Replacements in an antibody Fv against a carboxymuconolactone decarboxylase family protein

The surface covered by the binder was a mostly helical face, with adjoining loops, of a carboxymuconolactone decarboxylase family protein from Hyphomicrobiales. It presented a mixture of charged, polar and nonpolar side chains. Every structure and binding outcome described here was predicted by computation, not measured.

Target sequence: MAIDLDRIPSTYLQDYHPEVGDSFKAMRQAIATGPLDYETCEYIVIASFAQAGFEEPLKIHVTRMLNRGTPIANVKHAVEVTLGATTPLFAVVRALRWIDEAVAENAKA

Starting Fv, VH then VL: VH: EVKLEESGGGLVQPGGSMKLSCAASGFKFELFILDWVRQSPEKGLEWVAEIEDDYYGYATNYAESVKGRFTISRDDSRSVVYLQMNNLKPEDTGIYYCTGRALYYWGQGTTLTVSS VL: DIVLTQSPASLAVSLGQRATISCRASESVKSGSINKLNWFQQKAGQPPKFLIYAASELASGVPARFSGSGSGTDFSLIIHPVEEDDTAVYFCQQNKSDHPTFGGGTKLEIK

Modelled complex:
């Protein structure tokens, strides 16, 4: 079975090494059973990706939030909240630009 | 261009079974929530079932009126969502729409008629 | 389930005027800061078309003459100015709960 090289990272891993990929997804599902709602969890995750400079996973999660009807302003604000704490100005702005790119890519689809 | 194309509708007797399919293209199917929504003159628009993306374990939800009788599933490699309908009742009659991106994209619908 | 009650059931509005369609929810559809209330347009023989999400956010390609307002349980769809192409049935829909529900619809006619 050929591996689709355009798959998102978690699905790529699931195709390549199912036991590892399935375990990762099961862990994510278990985390989601906690008391925070979906949007709150995703705001925290997106802010973490912005701080780390992880473009691809940030855009994937932003796309999912937009597809669930989360306003763009809320997605951007989740990144902005970390400015002045642990996320420097350039990392915040870089992530805001990545969000704009994800919006543009999603509108083209 | 986003396209959703339902198939599998038709006439079936009460107590029967039917499986609807929806072929999708023009978007990253694996990132989307998929739903089935039905419409009838008697009940209007009625959400039927939802399946989340793989990242959230393909979690499913069902309208109470179909719970235990209907099963939604998806095959991300083929970009298809399914609705398996068992123990069909006359009140299940209607146009069934496949939807994507949390009801943002809609197909043209396929008609199910449950009648003796 | 959250019941959505639309009013009026039908509405006739002169070309160029304002149409206002109301939707009342049996309980709040607000989740955090987001009102999980959408609006759809359905023309005869067509599937519903997405107009507004999160109470007031216009979907891509929707003209600015459409707008939404409200919070919690009380929402409005406003069309101003009304054009002939706006003849349709309009539905509100909530996705706050795990069981999305639709309003009964409001038929808009241009006189």
């Amino acid at each position: 079975m050929a591996i689709d090289l355009d798959r998102i990272p978690s699905t790529y891993l699931q195709d390549y090494h199912p036991e590892v990929g399935d375990s990762f997804k099961a862990m994510r599902q278990a985390i989601a059973t906690g008391p925070l709602d979906y949007e709150t969890c995703e705001y925290i995750v997106i802010a973490s990706f912005a701080q780390a400079g992880f473009e691809e996973p940030l855009k994937i999660h932003v796309t999912r939030m937009l597809n669930r009807g989360t306003p763009i302003a809320n997605v951007k604000h989740a990144v902005e909240v970390t400015l002045g704490a642990t996320t420097p100005l350039f990392a915040v702005v870089r992530a805001l630009r990545w969000i704009d790119e994800a919006v543009a890519e999603n509108a083209k689809a | 261009e986003v396209k959703l194309e339902e198939s599998g509708g038709g006439l079936v007797q009460p107590g029967g079974s039917m499986k609807l399919s929806c072929a999708a293209s023009g978007f990253k199917f694996e990132l989307f929530i998929l739903d089935w929504v039905r419409q009838s003159p008697e009940k209007g628009l009625e959400w039927v079932a939802e399946i989340e993306d793989d990242y959230y374990g393909y979690a499913t939800n069902y309208a109470e009126s179909v719970k235990g009788r209907f099963t939604i599933s998806r095959d991300d490699s083929r970009s298809v969502v399914y609705l398996q309908m068992n123990n069909l009742k006359p009140e299940d009659t209607g146009i069934y729409y496949c939807t994507g991106r949390a009801l943002y994209y809609w197909g043209q619908g396929t008609t199910l008629t449950v009648s003796s | 389930d959250i019941v959505l009650t639309q009013s009026p059931a039908s509405l006739a509005v002169s070309l160029g005027q304002r149409a206002t369609i109301s939707c009342r929810a049996s309980e709040s559809v607000k989740s955090g800061s987001i009102n999980k209330l959408n609006w759809f347009q359905q023309k005869a023989g067509q599937p519903p078309k997405f107009l507004i999400y999160a109470a007031s956010e216009l979907a891509s390609g929707v003209p600015a003459r459409f707008s939404g307002s409200g919070s919690g349980t009380d929402f409005s769809l406003i069309i101003h100015p009304v054009e002939e192409d706006d003849t349709a049935v309009y539905f509100c829909q909530q996705n706050k709960s795990d069981h999305p529900t639709f309003g009964g619809g409001t038929k808009l006619e241009i006189k």

Numbering runs sequentially along each chain, not by an antibody scheme. Binder residues are marked VH or VL, and unmarked residues belong to the target. The starting Fv, which could not be placed on the target with confidence, served as the initial lead, and each design was built on the current lead.

Design 1. With VL G32L engineered into CDR-L1, the target was predicted to find the binder a looser partner. Neither the glycine nor the leucine version had a reliable docked position, so no contact could explain the difference. The starting Fv remained the lead.

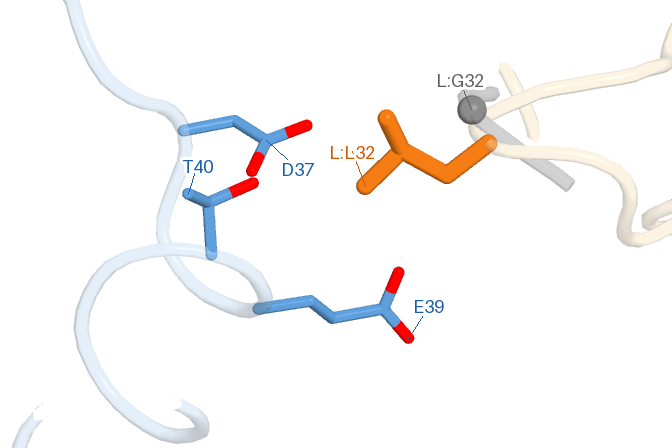
VL G32L near target Asp37, Glu39 and Thr40, with the old side chain in gray, the new one in orange and target residues in blue. Throughout, dashed lines are the polar contacts of just the one model drawn; some don't hold up in repeat predictions, and the text doesn't count them.

Design 2. The predicted binding outcome for VH G57F/VL I34Y, against the current lead, was a gain. The Fv now settled into a definite position. In CDR-H2, VH Phe57 lay against Arg28 and Gln29, while in CDR-L1, VL Tyr34 rested on Glu39 and Pro71 and hydrogen-bonded to Glu39. The rings may have anchored separate parts of the surface, though neither could be credited alone. Both were carried forward.

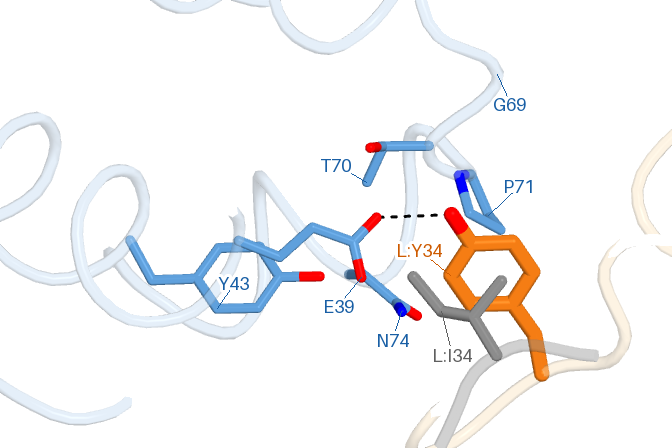
VL I34Y among target Glu39, Tyr43, Gly69, Thr70, Pro71 and Asn74.

Design 3. The affinity of the VH D53E variant was estimated to be higher than that of the current lead. In CDR-H2, VH Asp53 had already formed salt bridges with Arg64 and Arg68. Glutamate kept them and also packed against Arg64, suggesting that its extra methylene added contact without sacrificing charge pairing. Nearby, VH Tyr56 switched its hydrogen bond from Glu42 to Tyr38. This design became the lead.

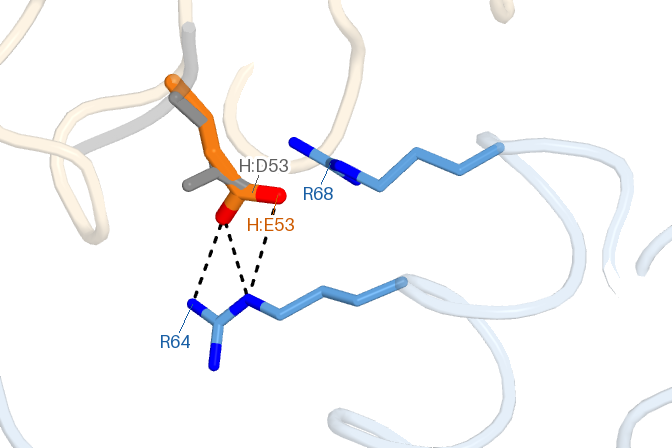
VH D53E beside target Arg64 and Arg68.

Design 4. The VH D54E variant was modelled as about as good a binder as the current lead. Either acid at this CDR-H2 position formed a salt bridge with Lys25, so extra length seemed to offer nothing here. Hydrogen bonds from VH Glu30 to Thr11 and from VH Tyr56 to Tyr38 disappeared at no evident cost. VH Asp54 was retained.

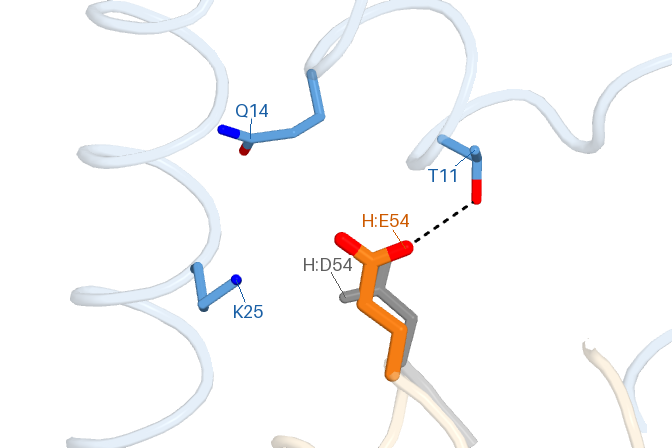
VH D54E with target Thr11, Gln14 and Lys25.

Design 5. For VH F57Y/VL Y34E, predicted affinity fell sharply relative to the current lead. VH Phe57 had been lying on Lys25 and Gln29, and VL Tyr34 on Glu39 and Pro71, but the variant could no longer be placed reliably. Exchanging a ring for a carboxylate beside Glu39 plausibly removed packing and introduced repulsion, although the added hydroxyl on VH Tyr57 could also have contributed. Both replacements were dropped.

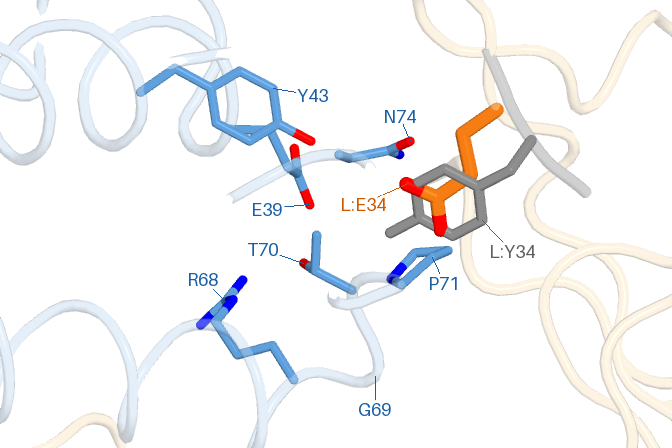
VL Y34E among target Glu39, Tyr43, Arg68, Gly69, Thr70, Pro71 and Asn74.

Design 6. In the model, VH F32N appeared to leave the binder better at binding the target than the current lead. In CDR-H1, VH Phe32 had packed against Asn67, which the smaller asparagine only grazed. VH Glu30 also lost hydrogen bonds to Thr11 and the Ile8 backbone, and VH Tyr56 lost its bond to Tyr38. The contacts did not explain the gain, though a small polar residue may sit more easily beside Asn67. This design became the lead.

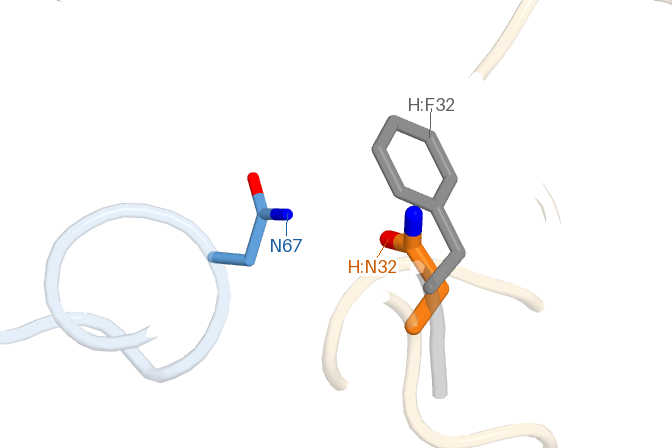
VH F32N next to target Asn67.

Design 7. With VH L31Q/E53D built in, the target was expected to find the binder a looser partner than the current lead. VH Leu31 in CDR-H1 had packed against Ile8, Thr63 and Arg64, with a backbone hydrogen bond to Asn67; glutamine kept only the Ile8 contact. VH Asp53 still paired with Arg64 but lost the packing there and the salt bridge to Arg68. A new hydrogen bond from VH Asn32 to Asn67 evidently did not compensate. The result agreed with design 3 but did not isolate the leucine's role, and the lead stood.

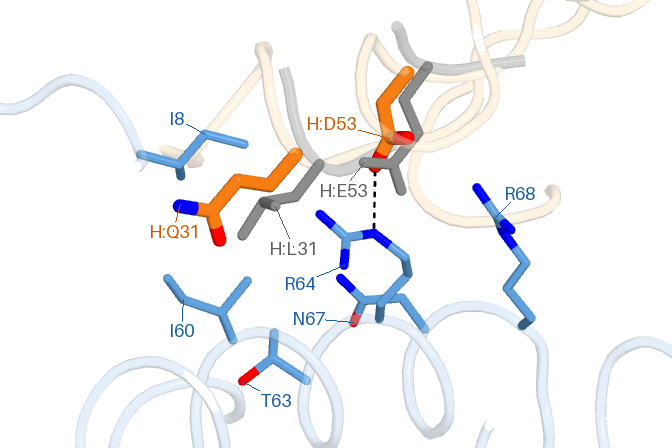
VH L31Q/E53D with target Ile8, Ile60, Thr63, Arg64, Asn67 and Arg68.

Design 8. Set against the current lead, the computed binding outcome for VL S33G was a gain. VL Ser33 had hydrogen-bonded to Asn74, and glycine did so through its backbone. VL Tyr34 gained packing on Gly69 and Thr70, and VL Lys36 formed a salt bridge with Glu39. Removing the side chain probably let CDR-L1 settle closer to the target. The replacement was carried forward.

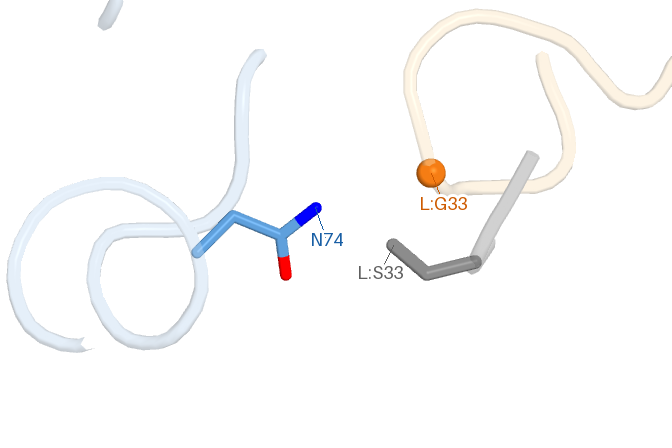
VL S33G beside target Asn74.

Design 9. The affinity of the VH E30K/Y56K/Y104E variant was estimated to exceed that of the current lead. VH Glu30 had made no stable contact, and lysine only brushed Ile8; VH position 104, in CDR-H3, had no lasting contact before or after. VH Tyr56 had hydrogen-bonded to Tyr38 and Glu42 and packed on Tyr38, Arg64 and Arg68. Lysine kept only the Tyr38 packing and brought a like charge near Arg68.

The neighbors shifted too: VH Ile33 met Arg68, VH Phe57 left Lys25, and VH Tyr55 gained packing on Tyr38 while bonding to Arg28 through its side chain instead of its backbone. This rearrangement may have outweighed the losses, but no single replacement could be credited. All three entered the lead.

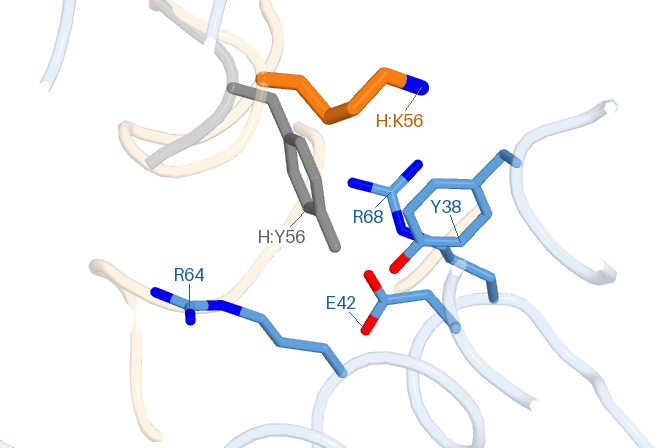
VH Y56K with target Tyr38, Glu42, Arg64 and Arg68.

Design 10. The VL A54Y variant was predicted to be a worse binder than the current lead. In CDR-L2, VL Ala54 had rested on Pro71; tyrosine added packing and a hydrogen bond at Gly69. VH Leu31 and VH Ala102 also gained contacts. However, the backbone hydrogen bonds from VL Gly32 to Tyr43 and VL Gly33 to Asn74 were lost, as was the bond from VH Arg101 to Asn67. The larger ring may have levered the Fv out of position. Alanine was retained.

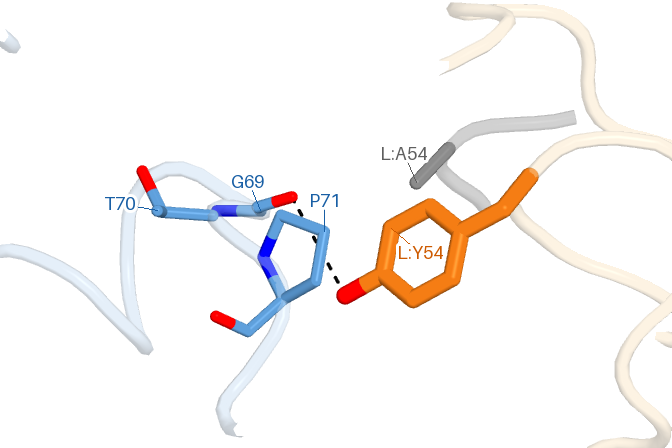
VL A54Y against target Gly69, Thr70 and Pro71.

Design 11. For VH F57N, modelled affinity roughly matched that of the current lead. VH Phe57 had packed on Arg28 and Gln29, whereas asparagine packed on Gln29 and hydrogen-bonded to it. VH Tyr55 lost its contact with Tyr38. A polar bond apparently could stand in for a ring at this part of the surface. The lead kept phenylalanine.

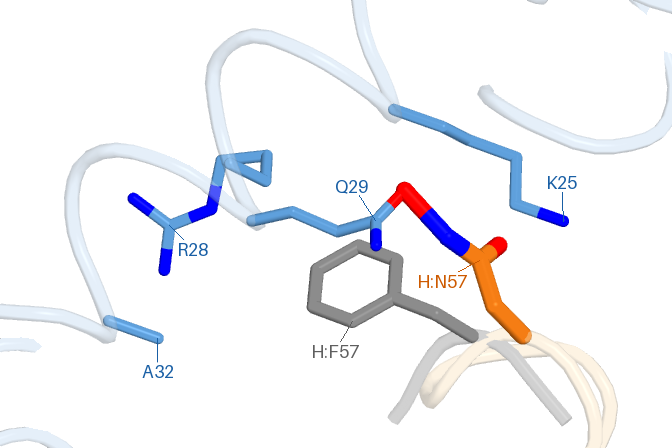
VH F57N near target Lys25, Arg28, Gln29 and Ala32.

Design 12. In the model, VL G32R appeared to leave the binder worse at binding the target than the current lead. Arginine packed on Asp37, formed a salt bridge with it and hydrogen-bonded to Thr40, but the glycine's backbone bond to Tyr43 was gone. VL Gly33 also released Asn74, and VL Tyr34 lost its Gly69 packing and moved its hydrogen bond from Thr70 to Glu39. As leucine had also fared worse here, the loop's fit probably depended on glycine more than it could profit from charge pairing. The replacement was dropped.

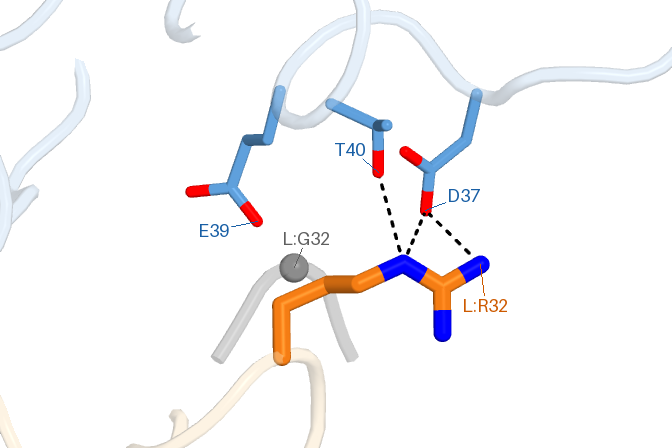
VL G32R with target Asp37, Glu39 and Thr40.

Design 13. With VL Y34F introduced, the target was predicted to find the binder much the same partner as the current lead. Phenylalanine preserved the packing on Glu39, Gly69, Thr70 and Pro71 and gave up only the hydrogen bond to Thr70. The ring therefore seemed to matter more than the hydroxyl. Tyrosine stayed in the lead.

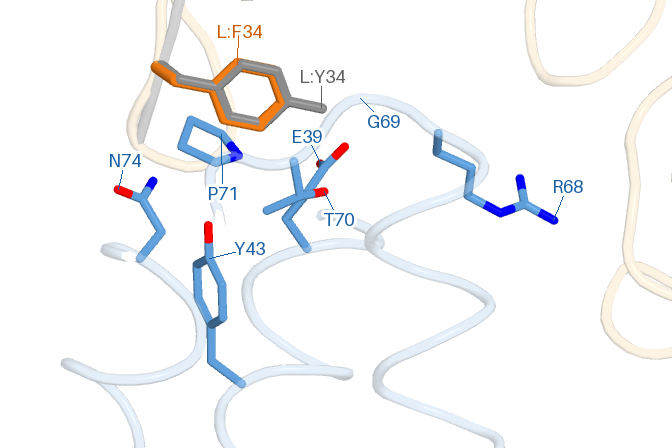
VL Y34F among target Glu39, Tyr43, Arg68, Gly69, Thr70, Pro71 and Asn74.

Design 14. The predicted binding outcome for VH N32D/D54E with VL Y34V, against the current lead, was a large loss. VH Asp32 hydrogen-bonded to Asn67 where asparagine had packed, and VH Glu54 abandoned the Lys25 salt bridge for Thr11. VL Val34 reached only Pro71, leaving Glu39, Gly69 and Thr70. VH Tyr55 also lost Tyr38 and Glu42, though VH Lys30 gained a salt bridge with Asp6. Since VH D54E alone had been neutral in an earlier lead, the missing ring was a plausible but unproven cause. None of the replacements was kept.

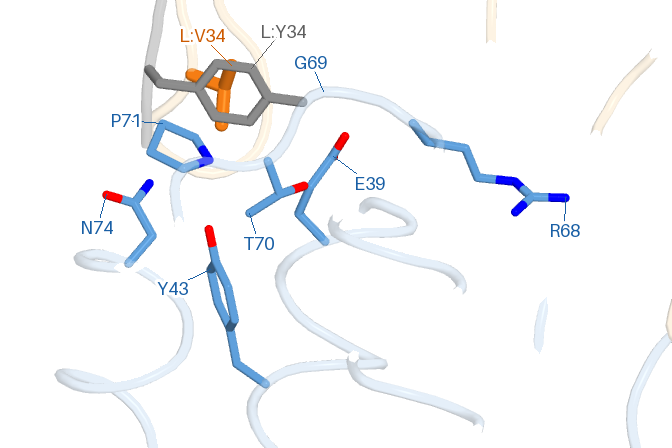
VL Y34V among target Glu39, Tyr43, Arg68, Gly69, Thr70, Pro71 and Asn74.

Design 15. The affinity of the VH D54E/K56Y plus VL G32N variant was estimated to be lower than that of the current lead. VH Glu54 only grazed Lys25, losing the salt bridge. The restored VH Tyr56 left Tyr38, packed on Arg68 and bonded to Glu42, while VH Tyr55 lost both Tyr38 and Glu42, hinting that the tyrosines competed. VL Asn32 exchanged the backbone bond to Tyr43 for hydrogen bonds to Asp37 and Glu39. The causes could not be separated, and the lead stood.

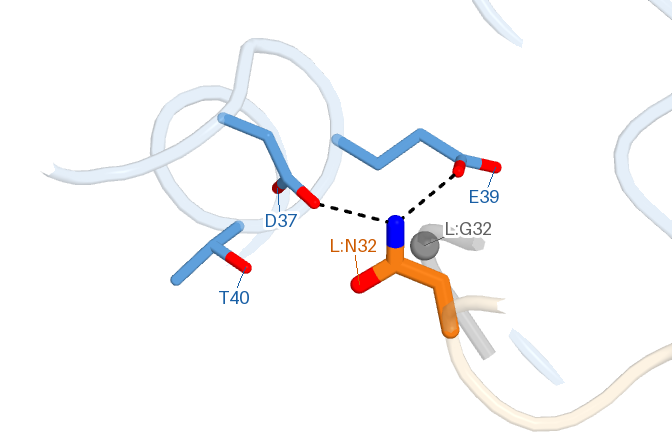
VL G32N with target Asp37, Glu39 and Thr40.

Design 16. The VH A102I/Y105A plus VL G33K variant was computed to be a far worse binder than the current lead. In CDR-H3, VH Ile102 packed on Arg68 as alanine had, and VH position 105 made no persistent contact either way. VL Lys33 lost the Asn74 bond and found no stable substitute. VL Gly32 released Tyr43, and VH Arg101 moved from Asn67 to the Asn106 backbone. Disturbance of CDR-L1 would fit design 8, but the VH replacements may have shared the blame. All were dropped.

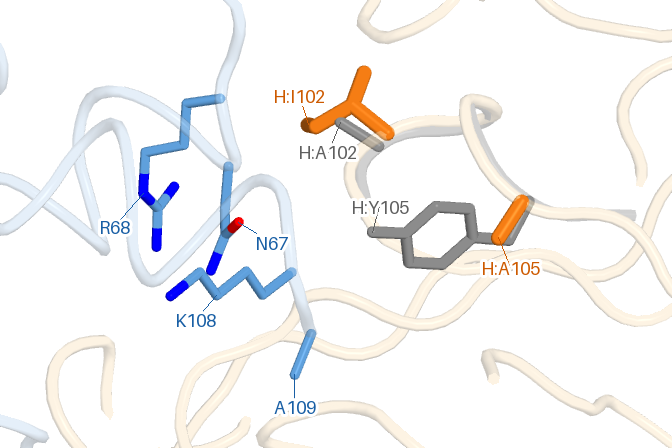
VH A102I/Y105A with target Asn67, Arg68, Lys108 and Ala109.

Design 17. For VL K36W, predicted affinity dropped steeply relative to the current lead. In CDR-L1, VL Lys36 had formed a salt bridge with Glu39; tryptophan instead packed on Glu39, Gly69 and Thr70. VL Tyr34 lost Gly69, and the VL glycine backbone bonds to Tyr43 and Asn74 disappeared, despite added contacts from VH Leu31 and VH Ala102. The indole probably crowded its own loop as well as removing a charge pair. Lysine was retained.

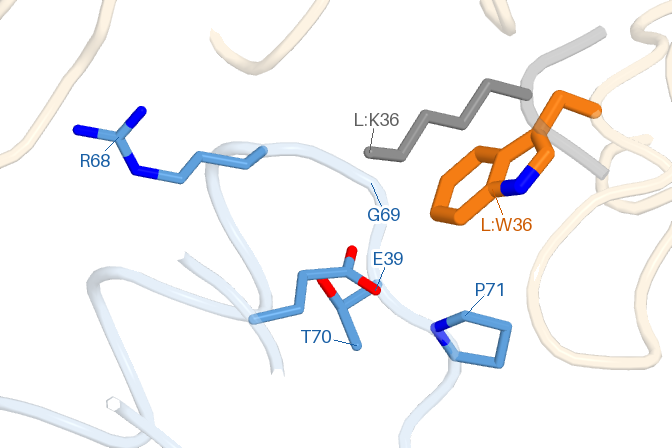
VL K36W with target Glu39, Arg68, Gly69, Thr70 and Pro71.

Design 9 was the best overall, with a confidently modelled interface and far better predicted binding than the starting Fv. It carried VH E30K/F32N/D53E/Y56K/G57F/Y104E and VL S33G/I34Y.

Final Fv: VH: EVKLEESGGGLVQPGGSMKLSCAASGFKFKLNILDWVRQSPEKGLEWVAEIEEDYKFYATNYAESVKGRFTISRDDSRSVVYLQMNNLKPEDTGIYYCTGRALEYWGQGTTLTVSS VL: DIVLTQSPASLAVSLGQRATISCRASESVKSGGYNKLNWFQQKAGQPPKFLIYAASELASGVPARFSGSGSGTDFSLIIHPVEEDDTAVYFCQQNKSDHPTFGGGTKLEIK

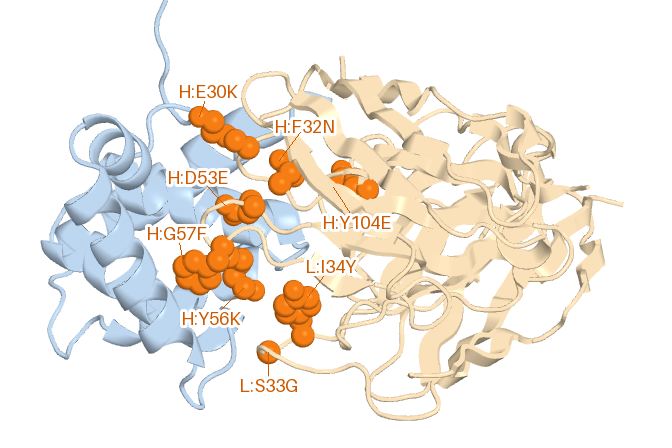
The whole final complex, with the target in pale blue, the binder in pale orange and side chains that differ from the start as orange spheres.

On the VH side, the predictions favored acids facing the target's basic residues: VH Glu52 at Arg68, glutamate rather than aspartate at VH position 53 for Arg64 and Arg68, and an acid at VH position 54 for Lys25. VH Tyr55, never varied, lay across Tyr38, Glu42, His61 and Arg64. VH Leu31 and VH Arg101 bonded to Asn67, beside which asparagine was preferred to phenylalanine at VH position 32. VH position 57 accepted phenylalanine or asparagine against Gln29.

On the VL side, the predictions favored glycines at positions 32 and 33, with their backbones bonded to Tyr43 and Asn74. They also favored an aromatic ring at VL position 34 over Glu39 and the Gly69 to Pro71 loop, lysine at VL position 36 for Glu39, and a small alanine at VL position 54 against Pro71. They argued against side chains on those glycines, bulky rings at VL positions 36 and 54, and, less certainly, loss of the VL position 34 ring. New local contacts did not pay in the models when they came at the expense of the CDR-L1 backbone hydrogen bonds.